Interviewer: The target is a bacterial methyltransferase type 11 domain-containing protein, possibly just one domain of it: MSQYPETADIETSSEDYASRFSGAAGKWMLSVQERIVLDLLKGHAGGTVLDVGGGHGQLARPLADKGYGVTVIGSSDDCVHRIKDYVDAGKIEFKVGNLIELPFEDNSFGSVVCIRLLPHCERWPELVREMCRVAKNVVVVDYPTGQSLNCLSGALFGAKKKIEGNTRTYRLFAHNEVKAEFSGSGWKRAALKKEFFVPMVVHRMLGCPVISKILEGVSTALGLRYLFGSPVVGKYEPLMDANKRE

The starting nanobody is: EVQLVESGGGVVQPGRSLRLSCAASGFTLSYSSVHWVRQAPGKGLEWIGNIRVSGSTNYNPSLKSLVTISRDDSTNTLYLQMNSLRAEDTAIYYCAKPKDAFTPPGDIDALDYWGKGTLVTVSS

Predicted complex (target, then binder):
């Protein structure tokens, strides 16, 4: 039984969490995020990837299918069940460990990804520092931002925190605070991609990917997603190559 | 600096068992895939198997029933247990690791750090 400091990935690996993305609209929303992350990693195809808190399988499965050497680290054995078939088949390696003290050598993964975890991690600055330590070339994270329609959902998240008990956090980020933490580790922001203008809860309520695509297409044509899109996917690169850092 | 030091080799009679050790320093053994490879006299390198960061093992199918790989994280030591030894198992046995945390099973060319090896001679 693990007692690590950050365990939010147990919940994000759960069937309850996965149910938020069921159906055609859910599948579409996950596919948007998947495409963005894969596009951001395409310069490193076939390399090694550490998926931090990735037991939900959203990125680990397609990365493995595309020929990456994928390792998922989770805070507990509970995090493996949604990727167990890939682990048993030898397509993904799964390791239990401390997410803010990663059990890997410096510069031991070509890429590091951390998806749907950061807003739930109280000690997220330590998580960022560890991801930068073990990554050679690129770190990709997503996070929700307050520069978005998310401000309308703040009261709802407060009530949700109370219902789920006092151990789970969820927060919105300013882009500059995330950028500053990466800069403090010697990493620069190379790209920032916006997923949606219309809040994800609305897309889930509509249940129709065709309508969702139209809404997002119109908002993108008006520049709204560029200015107010959330969640965002950030790509970060070291200021100094891994070879020079050694 | 990364170092791998094999030990436990020697002369052993056919049919006996032998356990080789690989002492690792300069890195934590469980942070990397670590491999056993052997080279018989006048032959090329033959991959025996590995233990992955997860603790799971892969073996050369031709040797799978004869060998077991394990590690002891408290001593940072890798082990190769060999059973029912035959004259054809006479070889220099190496432990090796890649720079990255992951390698495909059996890919000897992906192994970057090598020990000096330990000689096992199976002779009556």
């Amino acid at each position: 039984m693990s007692q690590y400091p950050e365990t939010a990935d147990i919940e994000t690996s759960s069937e309850d969490y996965a149910s938020r993305f069921s159906g055609a609209a859910g599948k579409w929303m996950l596919s948007v995020q998947e495409r963005i992350v894969l596009d951001l990693l395409k310069g490193h195809a076939g390399g090694t990837v550490l998926d931090v808190g990735g037991g939900h399988g959203q990125l680990a499965r397609p990365l493995a299918d595309k020929g990456y050497g994928v390792t998922v680290i989770g805070s507990s054995d509970d995090c493996v069940h949604r990727i167990k078939d890939y682990v048993d088949a030898g397509k993904i390696e799964f390791k239990v460990g401390n997410l803010i003290e990663l059990p890997f050598e410096d510069n031991s993964f070509g890429s590091v990804v951390c998806i749907r975890l950061l807003p739930h991690c109280e000690r997220w600055p330590e998580l960022v520092r560890e991801m930068c330590r073990v990554a050679k070339n690129v770190v990709v994270v997503d996070y929700p931002t307050g520069q978005s329609l998310n401000c309308l959902s703040g009261a709802l998240f407060g009530a949700k925190k109370k219902i789920e008990g006092n151990t789970r956090t969820y927060r919105l980020f300013a882009h500059n605070e995330v950028k500053a933490e990466f800069s403090g580790s010697g990493w620069k922001r190379a790209a920032l991609k916006k997923e949606f203008f219309v809040p994800m809860v609305v897309h889930r309520m509509l249940g129709c990917p065709v309508i969702s695509k139209i809404l997002e297409g119109v908002s993108t044509a008006l520049g709204l997603r560029y200015l107010f899109g959330s969640p965002v996917v950030g790509k970060y690169e070291p200021l100094m190559d891994a070879n020079k850092r050694e | 600096e990364v170092q791998l030091v094999e030990s436990g080799g020697g002369v052993v009679q056919p049919g006996r068992s032998l356990r080789l050790s690989c002492a690792a320093s300069g890195f934590t053994l469980s942070y990397s895939s670590v491999h056993w490879v052997r080279q018989a006299p006048g032959k090329g390198l033959e991959w025996i198997g590995n233990i992955r960061v997860s603790g799971s093992t892969n073996y050369n199918p031709s040797l799978k029933s004869l060998v077991t790989i394990s590690r002891d994280d408290s001593t940072n030591t890798l082990y190769l247990q060999m059973n029912s030894l035959r004259a054809e198992d006479t070889a220099i046995y190496y432990c090796a690791k890649p720079k990255d945390a992951f390698t495909p099973p059996g890919d000897i060319d992906a192994l970057d750090y090598w020990g000096k090896g330990t000689l096992v001679t199976v002779s009556s």

How does it sit?

Designer: Every structure and outcome here comes from computation, not from an assay. Numbering runs sequentially along each chain, without an antibody scheme.

In the binder's CDR1, Tyr31 lies against target Pro103, Phe104 and Glu105, while Thr28 and Ser30 make backbone hydrogen bonds to target Glu105 and Lys95, respectively. In CDR2, Arg52 forms a salt bridge with target Glu93, and Val53 makes a backbone hydrogen bond to target Lys95. In CDR3, Asp100 pairs with target Lys136, Ala101 bonds backbone to backbone with target Ser108 and rests on Phe109, and Phe102 covers target Thr48 and Gly69.

Interviewer: If Arg52Tyr and Phe102Tyr are the only differences from the start, does predicted binding stay the same?

Designer: No, it decreases, and the start remains the incumbent. No reliable pose emerges. Tyrosine cannot replace arginine's charge opposite target Glu93, a plausible cost, but neither mutation is tested alone.

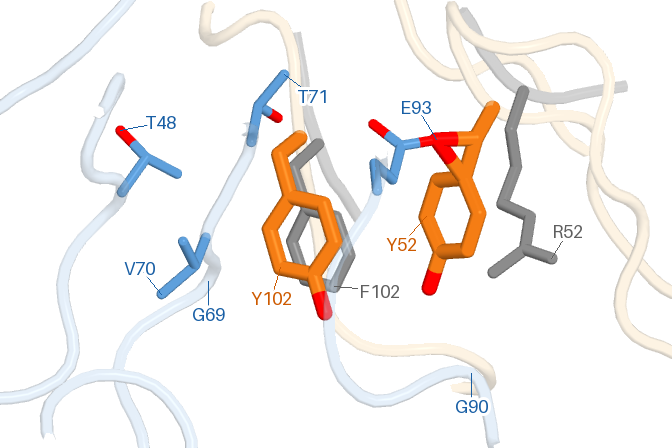
Arg52Tyr and Phe102Tyr near target Thr48, Gly69 and Glu93, with old side chains gray, new ones orange and target residues blue. Throughout, dashed lines are the polar contacts of just the one model drawn; some don't hold up in repeat predictions, and the text doesn't count them.

Interviewer: Does Asp100Glu undermine what the incumbent does well?

Designer: No, it is predicted to build on it, and is carried forward. Glutamate keeps the salt bridge to target Lys136, adds a hydrogen bond to Thr48 and settles against Ser108. Its extra methylene probably gives the same charge better reach.

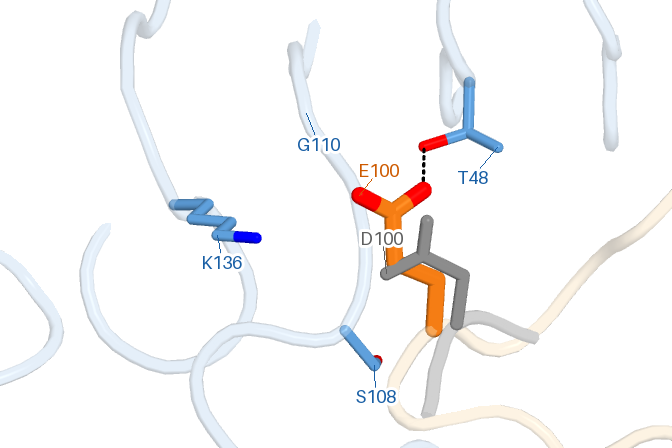
Asp100Glu with target Thr48, Ser108 and Lys136.

Interviewer: True or false: against this new incumbent, Tyr31Lys with Arg52Gly changes binding very little.

Designer: False; predicted binding deteriorates sharply, and the binder cannot be placed with confidence. The pair removes both the ring against target Pro103 and Phe104 and the charge facing Glu93. Either loss could matter.

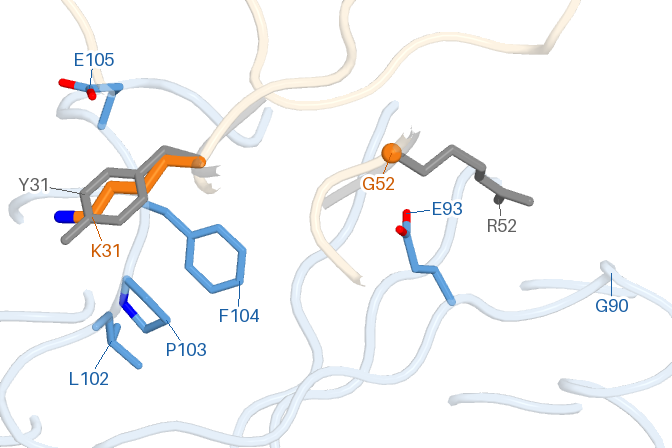
Tyr31Lys and Arg52Gly overlaid on the earlier pose, with target Glu93, Pro103 and Phe104.

Interviewer: With Tyr31Ser as the only difference, does binding hold steady?

Designer: No, it is predicted to fall steeply, leaving no dependable pose. This round isolates binder position 31. Serine keeps a hydroxyl but is probably too small to cover target Pro103 through Glu105 as tyrosine does.

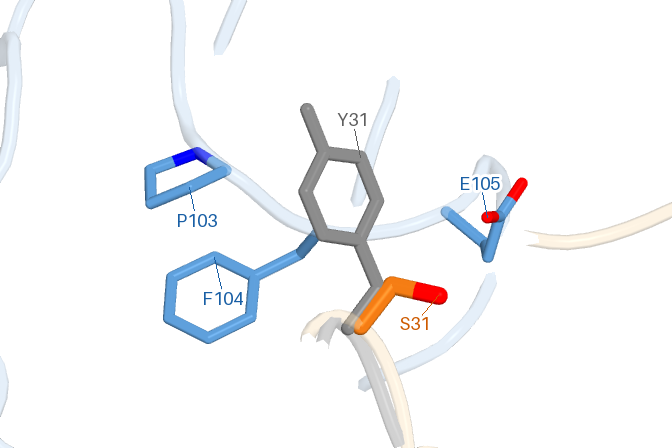
Tyr31Ser overlaid on the earlier pose, with target Pro103, Phe104 and Glu105.

Interviewer: Do Tyr31His and Lys99His undermine the incumbent?

Designer: Yes, severely in the prediction, and the pose is uncertain. Binder Lys99 only grazes target Ser108, so I suspect the smaller, more polar ring at 31, though the effects are not separated.

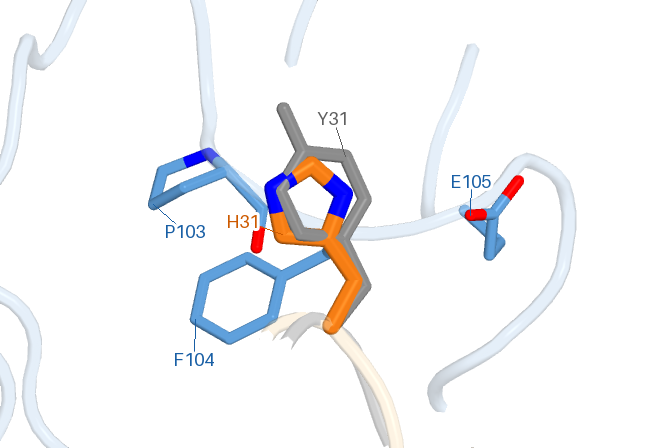
Tyr31His on the earlier pose, beside target Pro103, Phe104 and Glu105.

Interviewer: True or false: Glu100Asn makes little difference.

Designer: False; modelled binding weakens. Shorter and neutral, asparagine loses the bonds to target Thr48 and Lys136 and merely brushes Asn107 and Ser108. Elsewhere, binder Lys97 gains a salt bridge to target Glu105, while binder Thr28 loses its hydrogen bond there. Glu100 stays.

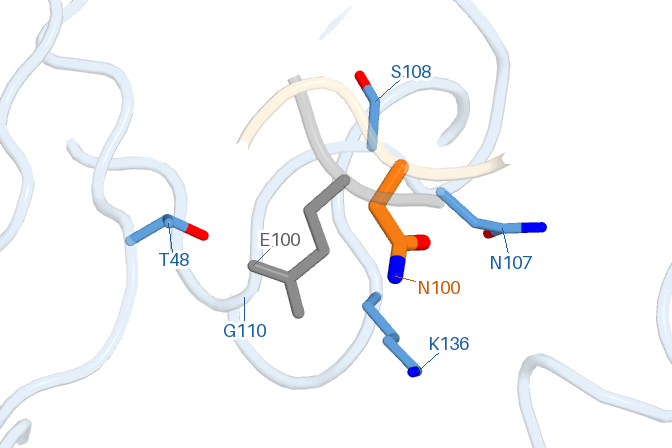
Glu100Asn with target Thr48, Asn107, Ser108 and Lys136.

Interviewer: If only Tyr31Val and Lys99Leu are introduced, is binding unchanged?

Designer: No, computed binding drops greatly, with no trustworthy pose. Valine is hydrophobic but lacks tyrosine's broad face, which may be what target Pro103 and Phe104 need. The mutation at binder position 99 could also contribute.

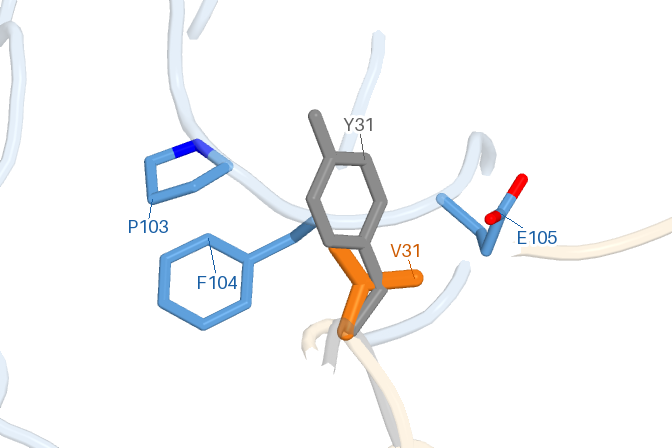
Tyr31Val on the earlier pose, with target Pro103, Phe104 and Glu105.

Interviewer: Does Phe27Leu undercut the incumbent?

Designer: No, it is predicted to keep pace, though it is not adopted in this round. Either side chain only skims target Glu105. Binder Arg71 no longer sits near the like charge of target Lys95, and binder Glu100 loses its packing against target Ser108; these shifts may offset each other.

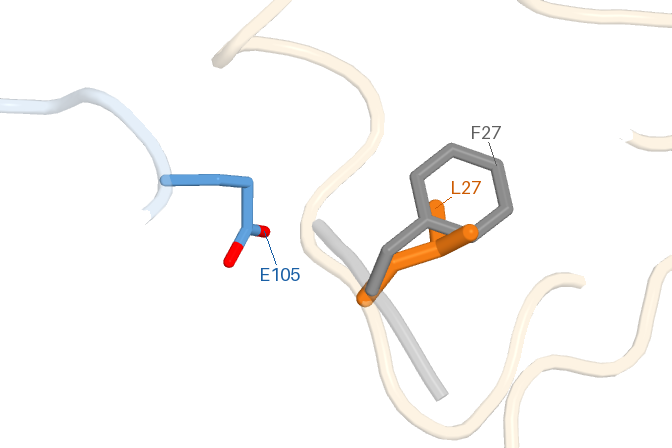
Phe27Leu beside target Glu105.

Interviewer: True or false: Phe27Leu, Gly55Asn and Phe102Met together change little.

Designer: False; predicted binding improves, and all three are kept. Leu27 remains peripheral, Asn55 has no consistent target contact, and flexible Met102 covers target Thr48 and Gly69 as phenylalanine does. The possible repulsion between binder Arg71 and target Lys95 goes, but so do binder Val53's hydrogen bond and Glu100's salt bridge. The contacts don't clearly explain the gain.

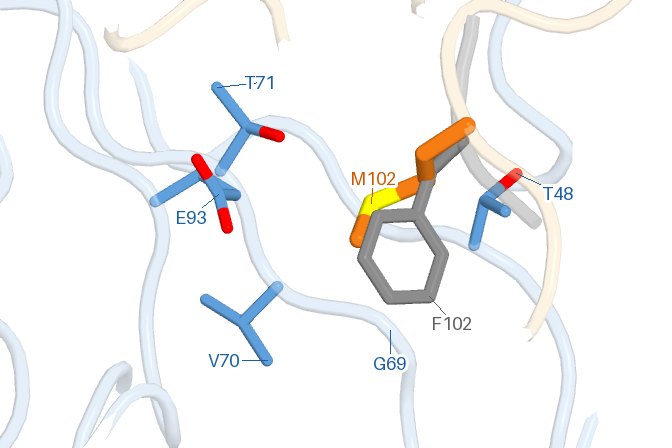
Phe102Met with target Thr48, Gly69 and Thr71.

Interviewer: Add just Thr28Ile and Met102Thr to that incumbent. Does binding remain the same?

Designer: No, it is predicted to increase, and both are carried forward. Ile28 touches target Glu105 as lightly as the threonine it replaces. Thr102 trades methionine's packing for glancing contacts with target Thr48, Thr71 and Glu93. A small polar residue may suit those polar neighbours, but neither mutation can take sole credit.

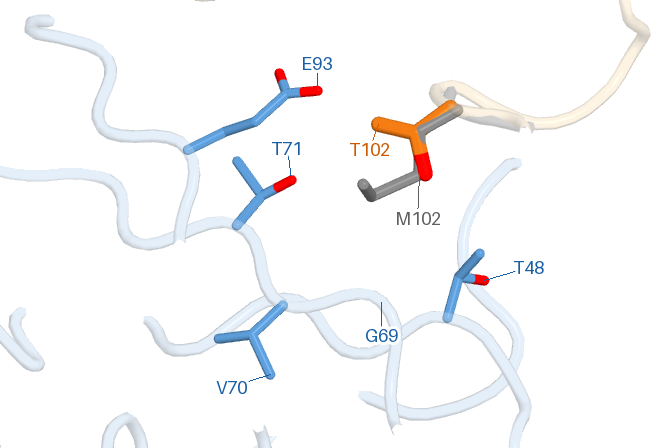
Met102Thr with target Thr48, Gly69, Thr71 and Glu93.

Interviewer: Do Tyr31Phe, Lys97Arg and Ala101Leu undermine this design?

Designer: Yes, predicted binding suffers greatly, and no pose is convincing. Three contact points change together: Tyr31 loses its hydroxyl, the lysine paired with target Glu105 becomes bulkier, and a larger residue replaces the alanine against target Phe109. Their shares are unknown.

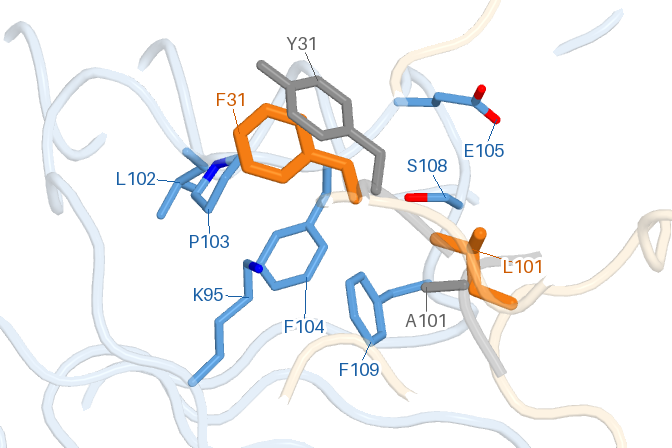
Tyr31Phe and Ala101Leu overlaid on the earlier pose, with target Pro103, Glu105, Ser108 and Phe109.

Interviewer: True or false: Leu27Ile, Tyr31Ala and Ser54Trp leave binding much as it is.

Designer: False; it is predicted to be far weaker, with the placement unresolved. Alanine removes the ring at 31, and tryptophan might crowd target Glu93 and Phe94, which serine only just reaches.

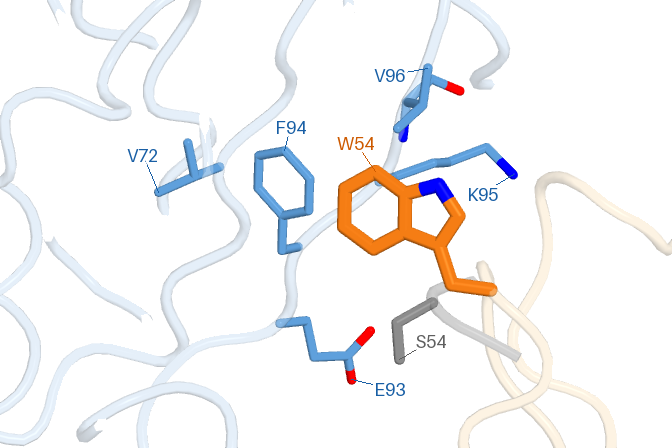
Ser54Trp on the earlier pose, near target Glu93, Phe94 and Lys95.

Interviewer: If Tyr31Phe, Val53Ile and Thr102Tyr are the only differences, is binding preserved?

Designer: No, modelled binding decreases sharply. Phe31 still lies against target Pro103 through Glu105, and Tyr102 covers target Thr48 and Gly69. However, where the incumbent's Val53 contacts target Lys95 and Phe104, Ile53 meets Thr71 and Glu93, and its backbone hydrogen bond moves from Lys95 to Glu93. That suggests CDR2 slips along the target strand, though any of the three could be responsible.

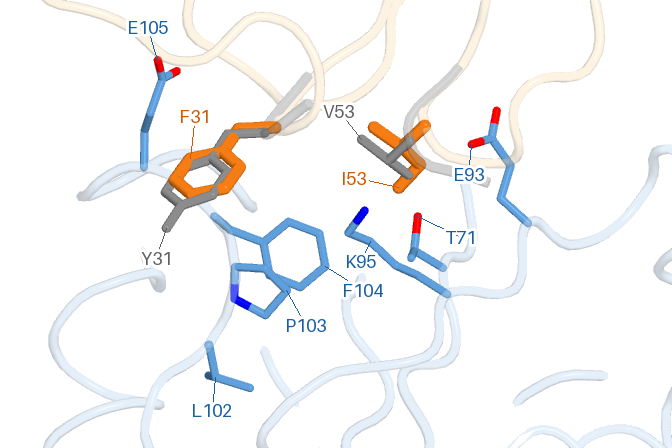
Val53Ile and Tyr31Phe with target Thr71, Glu93, Lys95 and Phe104.

Interviewer: Do Ser30Lys, Tyr31Phe and Ser54Leu work against the incumbent's strengths?

Designer: Yes, the predicted loss is large, and there is no firm pose to inspect. Binder Ser30 sits near target Lys95, so lysine could bring repulsion. The missing hydroxyl at 31 and added bulk at 54 are also candidates.

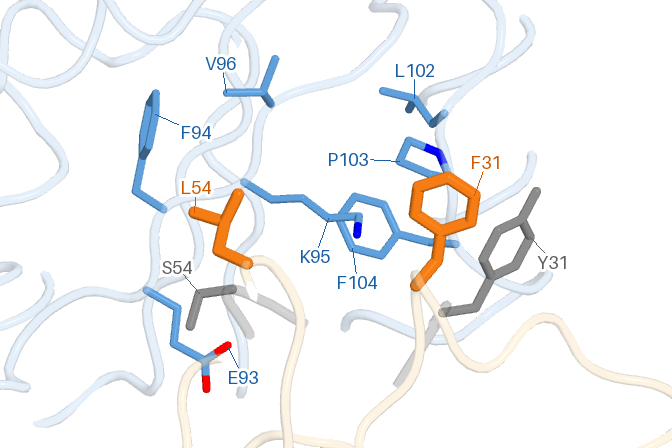
Tyr31Phe and Ser54Leu overlaid on the earlier pose, with target Glu93, Lys95 and Pro103.

Interviewer: True or false: Ala101Gln alone changes very little.

Designer: False; computed binding deteriorates greatly. Glutamine keeps the backbone bond to target Ser108 and the contact with Phe109, and adds packing against Ser108. Binder Glu100 even regains its salt bridge to target Lys136. These contacts don't account for the loss; perhaps confining a long polar side chain here is costly.

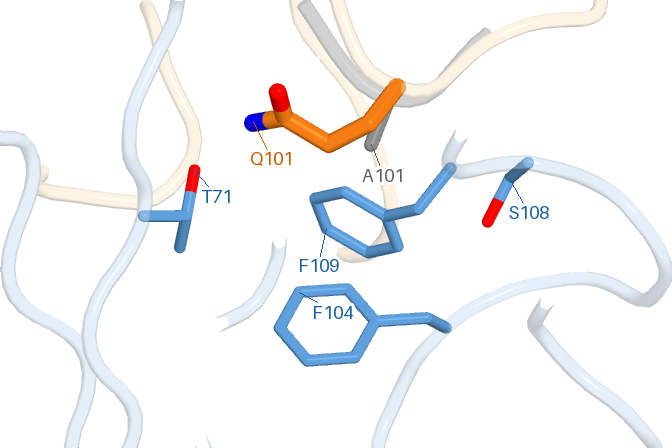
Ala101Gln with target Phe104, Ser108 and Phe109.

Interviewer: With only Leu27Tyr, Tyr31Phe and Glu100Thr changed, does binding stay level?

Designer: No, it is predicted to drop a long way. Tyr27 still hardly reaches target Glu105. Phe31 keeps target Pro103 but exchanges Phe104 and Glu105 for Lys95, while Thr100 rests against target Thr48 and Ser108 without glutamate's charge. The altered ring contacts or the lost charge may matter.

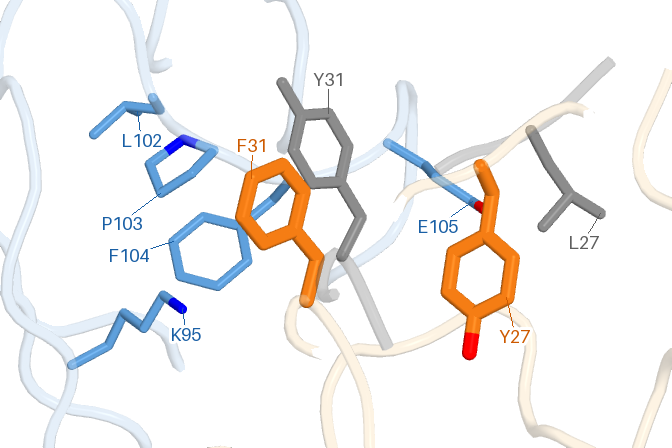
Tyr31Phe and Leu27Tyr with target Lys95, Pro103, Phe104 and Glu105.

Interviewer: Which design comes out best overall?

Designer: The one carrying Phe27Leu, Thr28Ile, Gly55Asn, Asp100Glu and Phe102Thr. It is predicted to bind far better than the start, with moderate confidence in its interface: EVQLVESGGGVVQPGRSLRLSCAASGLILSYSSVHWVRQAPGKGLEWIGNIRVSNSTNYNPSLKSLVTISRDDSTNTLYLQMNSLRAEDTAIYYCAKPKEATTPPGDIDALDYWGKGTLVTVSS

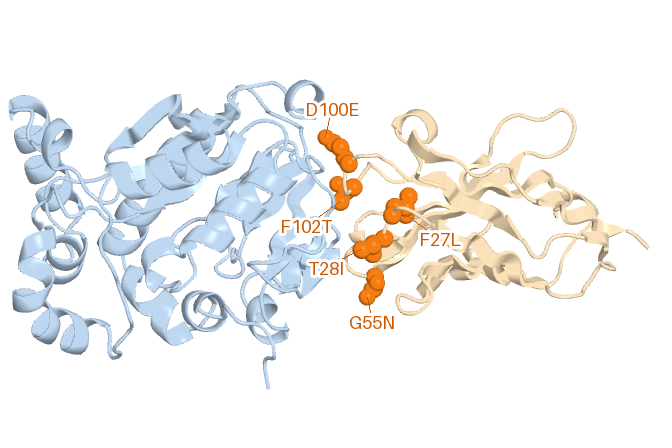
The final complex, with the target pale blue, the binder pale orange and side chains that differ from the start as orange spheres.

Interviewer: What does this target want from a binder?

Designer: The predictions favor Tyr31 against target Pro103, Phe104 and Glu105. Every variant replacing it fares far worse, even with phenylalanine, although only serine is tested alone. They favor small Ala101 against target Ser108 and Phe109, and glutamate over aspartate or asparagine at 100, even though its salt bridge is absent from the final design.

The favored interface also pairs binder Arg52 and Lys97 with target Glu93 and Glu105, respectively, and sets Val53 against target Lys95 and Phe104. Those binder positions change only in combinations, so their requirements are less certain. Position 102 needs no aromatic ring, and 27 tolerates leucine.

The predictions argue against replacing Tyr31, enlarging Ala101 or neutralizing Glu100 and, more tentatively, against removing Arg52's charge.